# Designing a minibinder for the outer membrane lipoprotein Blc

The target is Blc: MRAALLGALLLLAGCAGAPPADAPRTVPAVELGRYLGTWYEIARLPNRFQDGGGRACEAVTATYSPRDDGGIGVLNRCDDAGQTREAAGRAYSVPGSGDARLRVSFFWPFYGDYWVIGLDPGYRWAVVGAPDRRYLWVLARERRLAPAEWSRAIAIARSEGFAVERLRLTRQPD

The starting minibinder: MEKSYRYKNVKVVKDLDSGEIRAYFVDDFDGEDDEDPEYIVDDIDDDDDEELLKKLAKLFYENVN

A model of the two together, with the target as the first chain:
């Protein structure tokens, strides 16, 4: 009974989490405790959730917090034409990914992939993408990202096959 | 082997070998075909694949459109 349940859990996690052979690479590990807190979006690939239906999200933040169940609470916020929009969700880490691959849900039971493609050694910026390369975000702890750090983030995303020329800069007013 | 159900601009697909269920947009936001799944369905036990996929497709559509 216990061995069968343990085996089923491992099979589910392994099968569900296996990346495609040509997928972008992630960083080898993320210290999730250092990753928590608020990130400012510096740039994104335009996407149907932030840019579809006449939306134009600016002042975008993502806030990550610990949950009692060991998962991650997610609160995304943006300003869209003078109106604040928020989305609350949850995430879990894919086993065996070094916590560099998360699955994020804003409505049960659907999860999107959240892959940390690049990460500053001091956790001051991050490059986050999806395995199909249709989603990409550059995140920072401050509203501005220095040109040298921007260049490093972009070089990582480009090296992993993302269409960085399509990145949209996100306004972050003071 | 797969079972699938399409509802408007979304499709859900179950891989019958692995049991994985994935959801797709069948219309591209950026004008390209989307053959890779955008979403994974998790935290569900199911007994009836056809009724489950139909409910999931409608639920996905309602939350993403």
């Amino acid at each position: 009974m216990r061995a069968a349940l343990l085996g089923a859990l491992l099979l589910l996690a392994g099968c569900a989490g296996a990346p495609p052979a040509d997928a972008p690479r992630t960083v080898p590990a993320v210290e999730l405790g250092r990753y928590l807190g608020t990130w400012y979006e510096i740039a994104r690939l335009p996407n149907r959730f932030q840019d579809g239906g006449g939306r134009a999200c600016e002042a975008v933040t993502a806030t990550y917090s610990p949950r009692d169940d060991g998962g991650i609470g997610v609160l995304n916020r943006c300003d869209d034409a003078g109106q604040t929009r928020e989305a609350a969700g949850r995430a879990y880490s894919v086993p065996g990914s070094g916590d560099a691959r998360l699955r994020v849900s804003f409505f049960w039971p659907f999860y999107g992939d959240y892959w940390v493609i690049g990460l500053d050694p001091g956790y001051r910026w991050a490059v986050v993408g999806a395995p199909d390369r249709r989603y990409l975000w550059v995140l920072a702890r401050e509203r501005r990202l220095a040109p040298a750090e921007w260049s490093r983030a972009i070089a990582i995303a480009r090296s992993e096959g993302f269409a960085v020329e399509r990145l949209r800069l996100t306004r972050q007013p003071d | 082997m797969e079972k699938s159900y399409r509802y408007k601009n979304v499709k859900v697909v179950k891989d019958l070998d692995s049991g994985e269920i994935r959801a797709y947009f069948v219309d591209d936001f950026d004008g390209e075909d989307d053959e890779d799944p955008e979403y994974i369905v998790d935290d569900i036990d199911d007994d009836d694949d056809e009724e489950l996929l139909k409910k999931l497709a409608k639920l996905f559509y309602e939350n993403v459109n």

Structures and outcomes alike come from computation rather than experiment.

## 1. F60V

The binder's helical Phe60 packs against the target's Phe107 and Phe110. What does valine do here? The candidate is expected to be a much weaker binder than the starting design, which remains the reference. Val60 reaches only Phe110, so it is probably too small to bridge the rings.

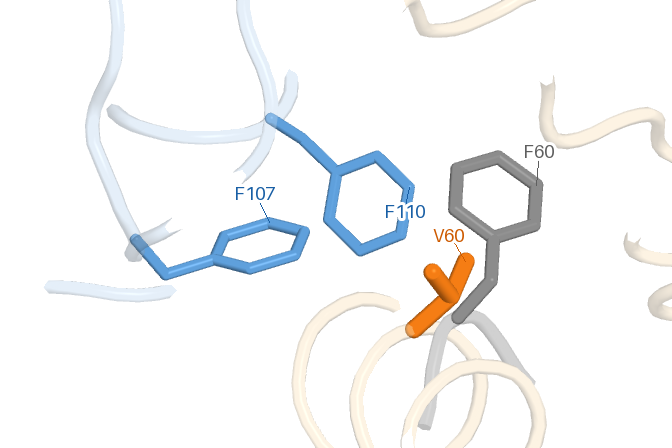
F60V beside the target's Phe107 and Phe110, with the old side chain gray, the new one orange and target residues blue. Only one of the repeated predictions is pictured each time, with dashes for its possible hydrogen bonds; the text follows the consensus of the predictions, so the two can differ.

## 2. V41F and N63V

The binder's strand residue Val41 contacts the target's Pro109 and Phe110, while helical Asn63 touches Blc's Phe107. Do greasier side chains suit these spots? A far weaker binder is expected, with no reliable docking arrangement. Phenylalanine may crowd the interface, but either replacement could be responsible.

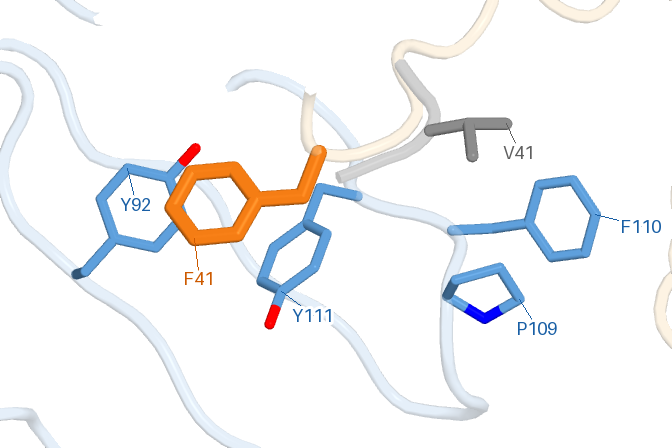
V41F overlaid on the earlier pose, near Blc's Tyr92, Pro109, Phe110 and Tyr111.

## 3. D43Y and L56Q

The binder's loop residue Asp43 hydrogen-bonds to the target's Tyr111, and helical Leu56 rests on Blc's Pro109 and Phe110. How does replacing both fare? The candidate is expected to be a much weaker binder and cannot be placed with confidence. Polar glutamine may suit that nonpolar patch poorly, though losing the aspartate could also matter.

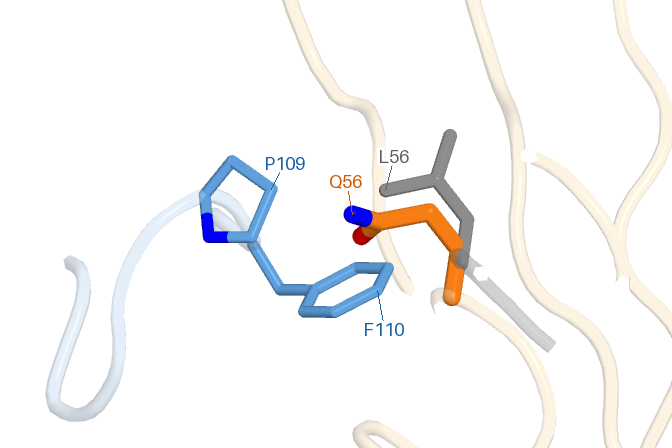
L56Q beside Blc's Pro109 and Phe110.

## 4. I44M and N63E

In a binder loop, Ile44 lies against the target's Trp108 and Pro109; Asn63 meets Blc's Phe107. What follows from these replacements? This candidate is expected to be a weaker binder. Both new residues keep the same partners, so the contacts do not explain the decline.

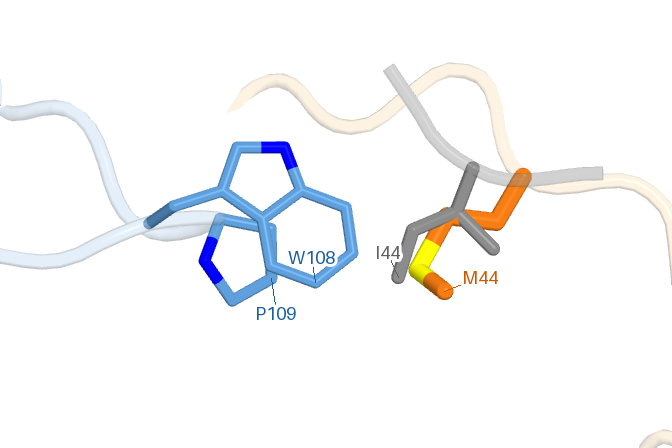
I44M beside Blc's Trp108 and Pro109.

## 5. D28Q and Y39E

The binder's loop residue Asp28 grazes the target's Arg48, while strand residue Tyr39 nestles against Blc's Phe49, Phe110, Tyr111 and Gly112. What happens when the acid moves from 28 to 39? A much weaker binder is expected, and its placement is uncertain. Burying a charge among aromatic rings is the likelier cause, although it is not tested alone.

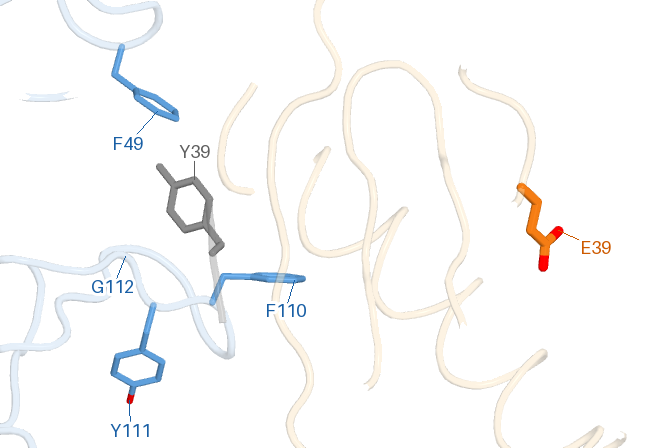
Y39E overlaid on the earlier pose, near Blc's Phe49, Phe110, Tyr111 and Gly112.

## 6. L59F and N63D

On the binder's helix, Leu59 touches the target's Phe110 and Asn63 its Phe107. How do a ring and an acid compare? The pair is expected to give a far weaker binder, and no dependable pose emerges. Added bulk or a charge beside Phe107 might be the cause.

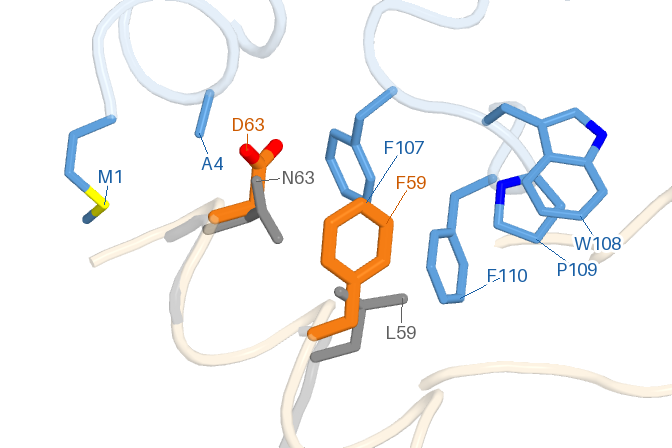
L59F and N63D near Blc's Phe107, Trp108, Pro109 and Phe110.

## 7. I40T and D42E

The binder's strand residue Ile40 packs on the target's Arg103 and pairs backbones with its Tyr111. Binder Asp42, in the following loop, hydrogen-bonds to Blc's Tyr92 and Pro109 backbone and touches its Tyr111. What do a hydroxyl and a longer acid change?

The candidate is expected to be a stronger binder and becomes the reference. The backbone bonds survive, Thr40 hydrogen-bonds to Arg103, and Glu42 adds a salt bridge to that arginine and packing on Tyr92. Together they probably complement Arg103 better.

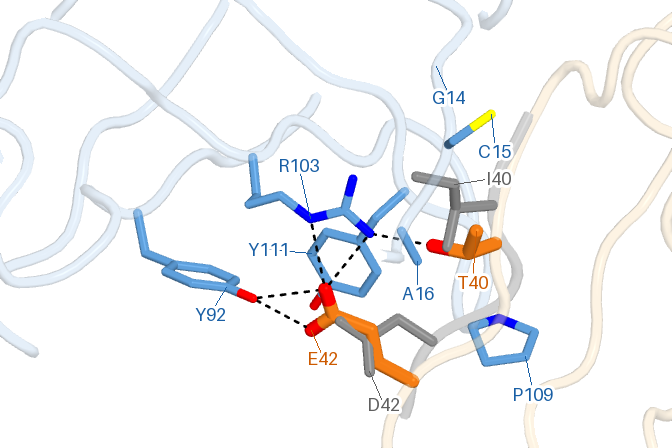
I40T and D42E near Blc's Tyr92, Arg103, Pro109 and Tyr111.

## 8. F25Y and L59F

The binder's strand residue Phe25 contacts the target's Arg48 and Phe49, and Leu59 its Phe110. Is there room for larger side chains? The expectation is a weaker binder, so the reference stands. Tyr25 keeps its partners and Phe59 adds Blc's Pro109, but binder Phe60 loses Blc's Phe107, hinting at disturbed helix packing.

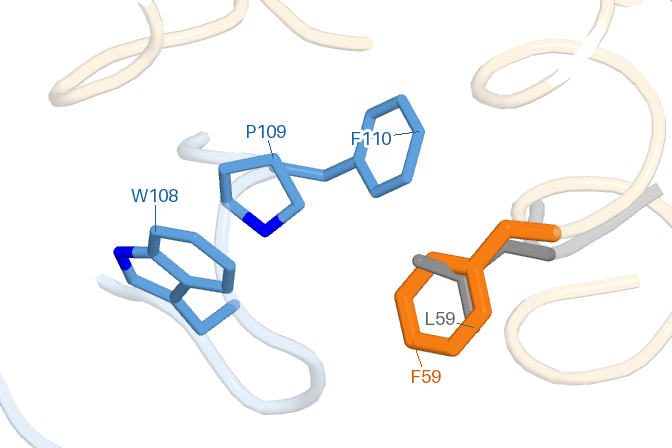
L59F beside Blc's Trp108, Pro109 and Phe110.

## 9. N9D and T40S

The binder's loop residue Asn9 brushes the target's Arg48, while Thr40 bonds to Blc's Arg103 and Tyr111 backbone. What comes of adding a charge and removing a methyl group? The candidate is expected to be a weaker binder. Asp9 forms a salt bridge with Arg48 and Ser40 retains threonine's bonds, so the contacts offer no explanation. Serine's lower preference for strands may contribute.

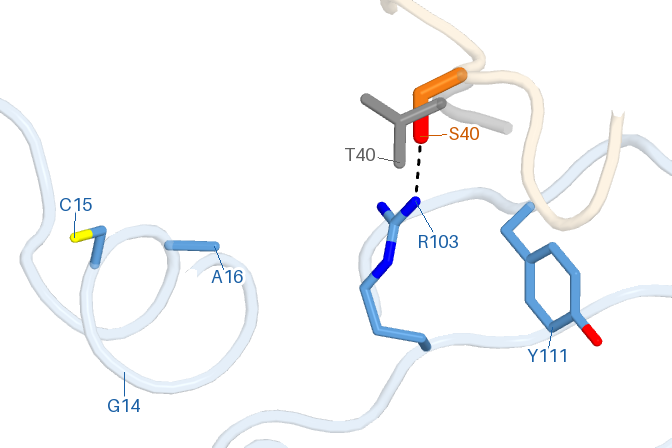
T40S near Blc's Ala16, Arg103 and Tyr111.

## 10. E38Y

On the binder's strand, Glu38 hydrogen-bonds to the target's Tyr135. Does tyrosine change matters? An equally strong binder is expected, and the reference stays. Tyr38 instead packs on Blc's Gly14 and bonds to its backbone, perhaps offsetting the lost bond.

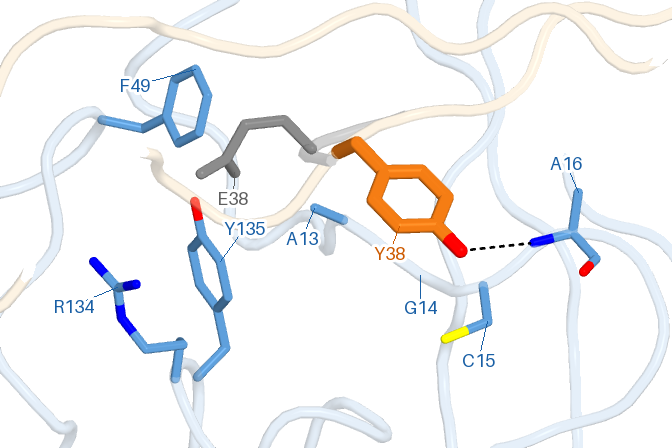
E38Y near Blc's Gly14, Phe49, Arg134 and Tyr135.

## 11. D30Q and F60S

The binder's loop residue Asp30 lightly touches the target's Arg166, and Phe60 spans Blc's Phe107 and Phe110. How do neutral polar replacements fare? This is expected to be a far weaker binder, without a trustworthy pose. Given the result for valine at 60, losing the ring probably accounts for much of it.

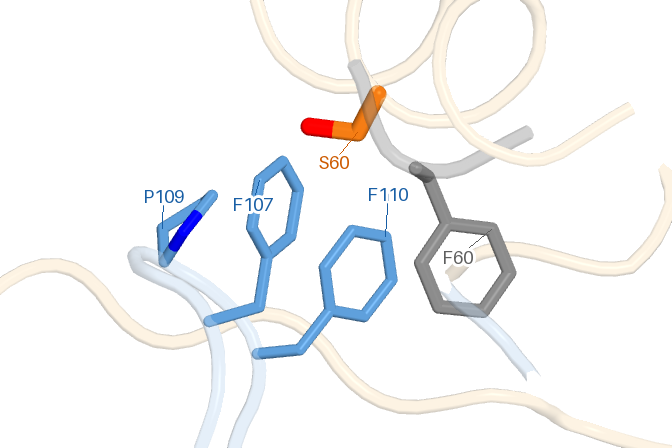
F60S beside Blc's Phe107, Pro109 and Phe110.

## 12. I44V

In the reference, binder Ile44 touches only the target's Trp108. What does trimming one carbon do? A stronger binder is expected, and this candidate becomes the reference. Val44 packs on both Trp108 and Blc's Pro109, suggesting that a compact side chain sits better here.

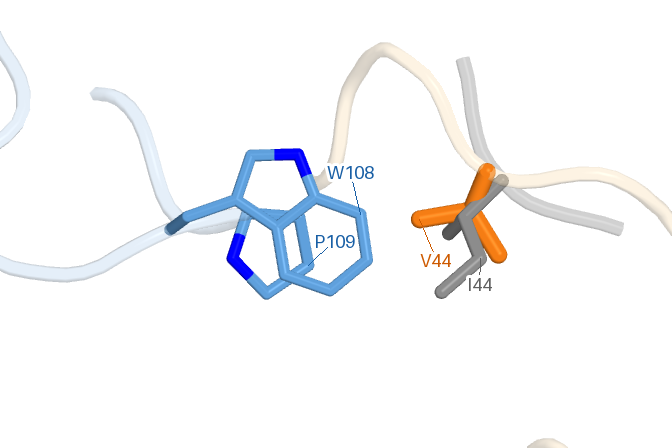
I44V beside Blc's Trp108 and Pro109.

## 13. P37F and Y39M

The binder's loop residue Pro37 makes a backbone hydrogen bond to the target's Arg134. Binder Tyr39 now contacts Blc's Phe49, Phe107, Phe110, Tyr111 and Gly112. What is the effect of these nonpolar replacements?

The candidate is expected to be a stronger binder, and both are carried into the reference. Phe37 keeps the backbone bond, and Met39 keeps the aromatic partners but not Gly112. Flexible methionine may fit the rings better, but the contacts show no clear gain, and neither replacement can be credited alone.

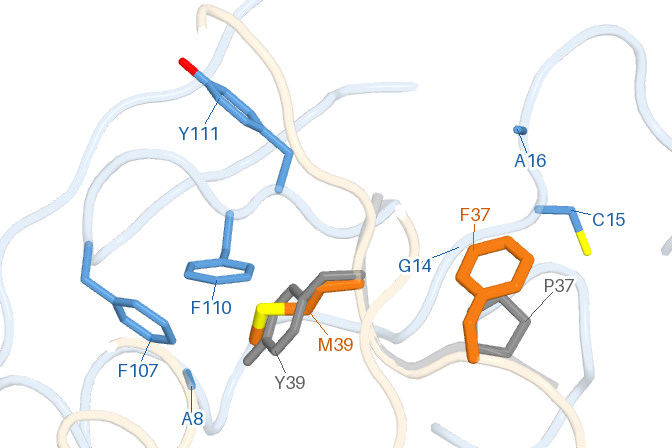
P37F and Y39M near Blc's Gly14, Phe107, Phe110 and Tyr111.

## 14. D36F and E42T

The binder's loop residue Asp36 sits near a like charge, the target's Asp132. Binder Glu42 engages Blc's Tyr92, Arg103, Pro109 and Tyr111. What happens without these acids? A much weaker binder is expected. Phe36 only skims Blc's Ala13 and Asp132, Thr42 makes no lasting contact, and binder Met39 loses Blc's Phe49 and Phe107. Losing glutamate's network probably outweighs any relief from repulsion.

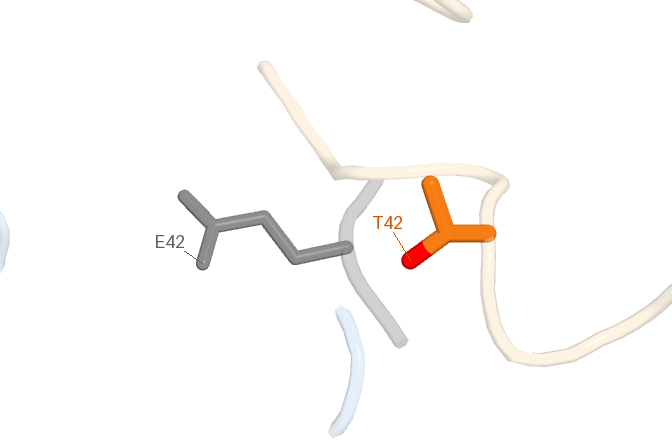
E42T with the earlier binder overlaid on the new pose, and no target residue near enough to draw.

## 15. E35Y and E38A

The binder's loop residue Glu35 has no steady partner, while Glu38 now forms a salt bridge with the target's Arg134 and hydrogen-bonds to its Tyr135. Do these charges matter? The candidate is expected to be about as strong a binder as the reference, which is kept. Tyr35 grazes Arg134 and Ala38 packs on Blc's Phe49, again suggesting that position 38 is tolerant.

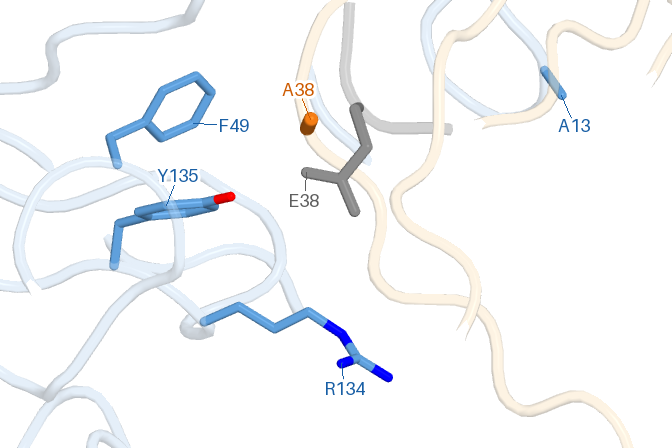
E38A near Blc's Ala13, Phe49, Arg134 and Tyr135.

## 16. N9S and V41Q

Binder Asn9 sits at the fringe by the target's Arg48, and Val41 packs on Blc's Pro109 and Phe110. How do serine and glutamine compare? A far weaker binder is expected, with no convincing pose. A long polar side chain at 41 probably mismatches this patch, though it is not tested alone.

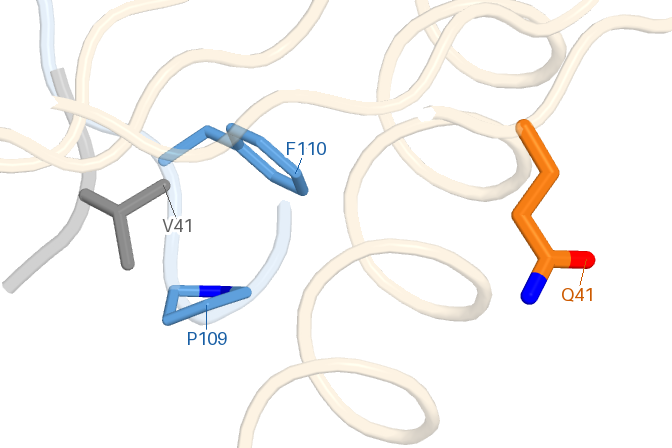
V41Q overlaid on the earlier pose, beside Blc's Pro109 and Phe110.

## What Blc wants from a binder

Candidate 13 is the best overall and is expected to be a much stronger binder than the start. It carries P37F, Y39M, I40T, D42E and I44V: MEKSYRYKNVKVVKDLDSGEIRAYFVDDFDGEDDEDFEMTVEDVDDDDDEELLKKLAKLFYENVN

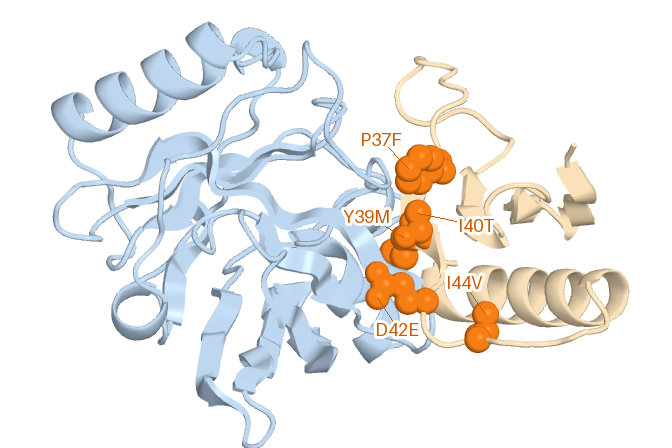
The final complex, with Blc pale blue, the binder pale orange and changed side chains as orange spheres.

The predictions favor nonpolar cover for the target's Phe49 and its stretch from Phe107 to Tyr111. On the binder, that means methionine at 39, compact valines at 41 and 44, leucines at 56 and 59, and a ring at 60. They also favor binder Thr40 and Glu42, which engage Blc's Arg103 while bonding to the backbone of its Tyr111 and Pro109. Binder Phe25, Asp27 and Phe29 surround Blc's Arg48 throughout the improvement, whereas position 38 accepts varied side chains.

The predictions argue most directly against shrinking binder Phe60. Paired replacements also caution against charge at 39, bulky or polar residues at 41, polarity at 56, extra bulk at 59, replacing Asn63, and giving up the acid at 42.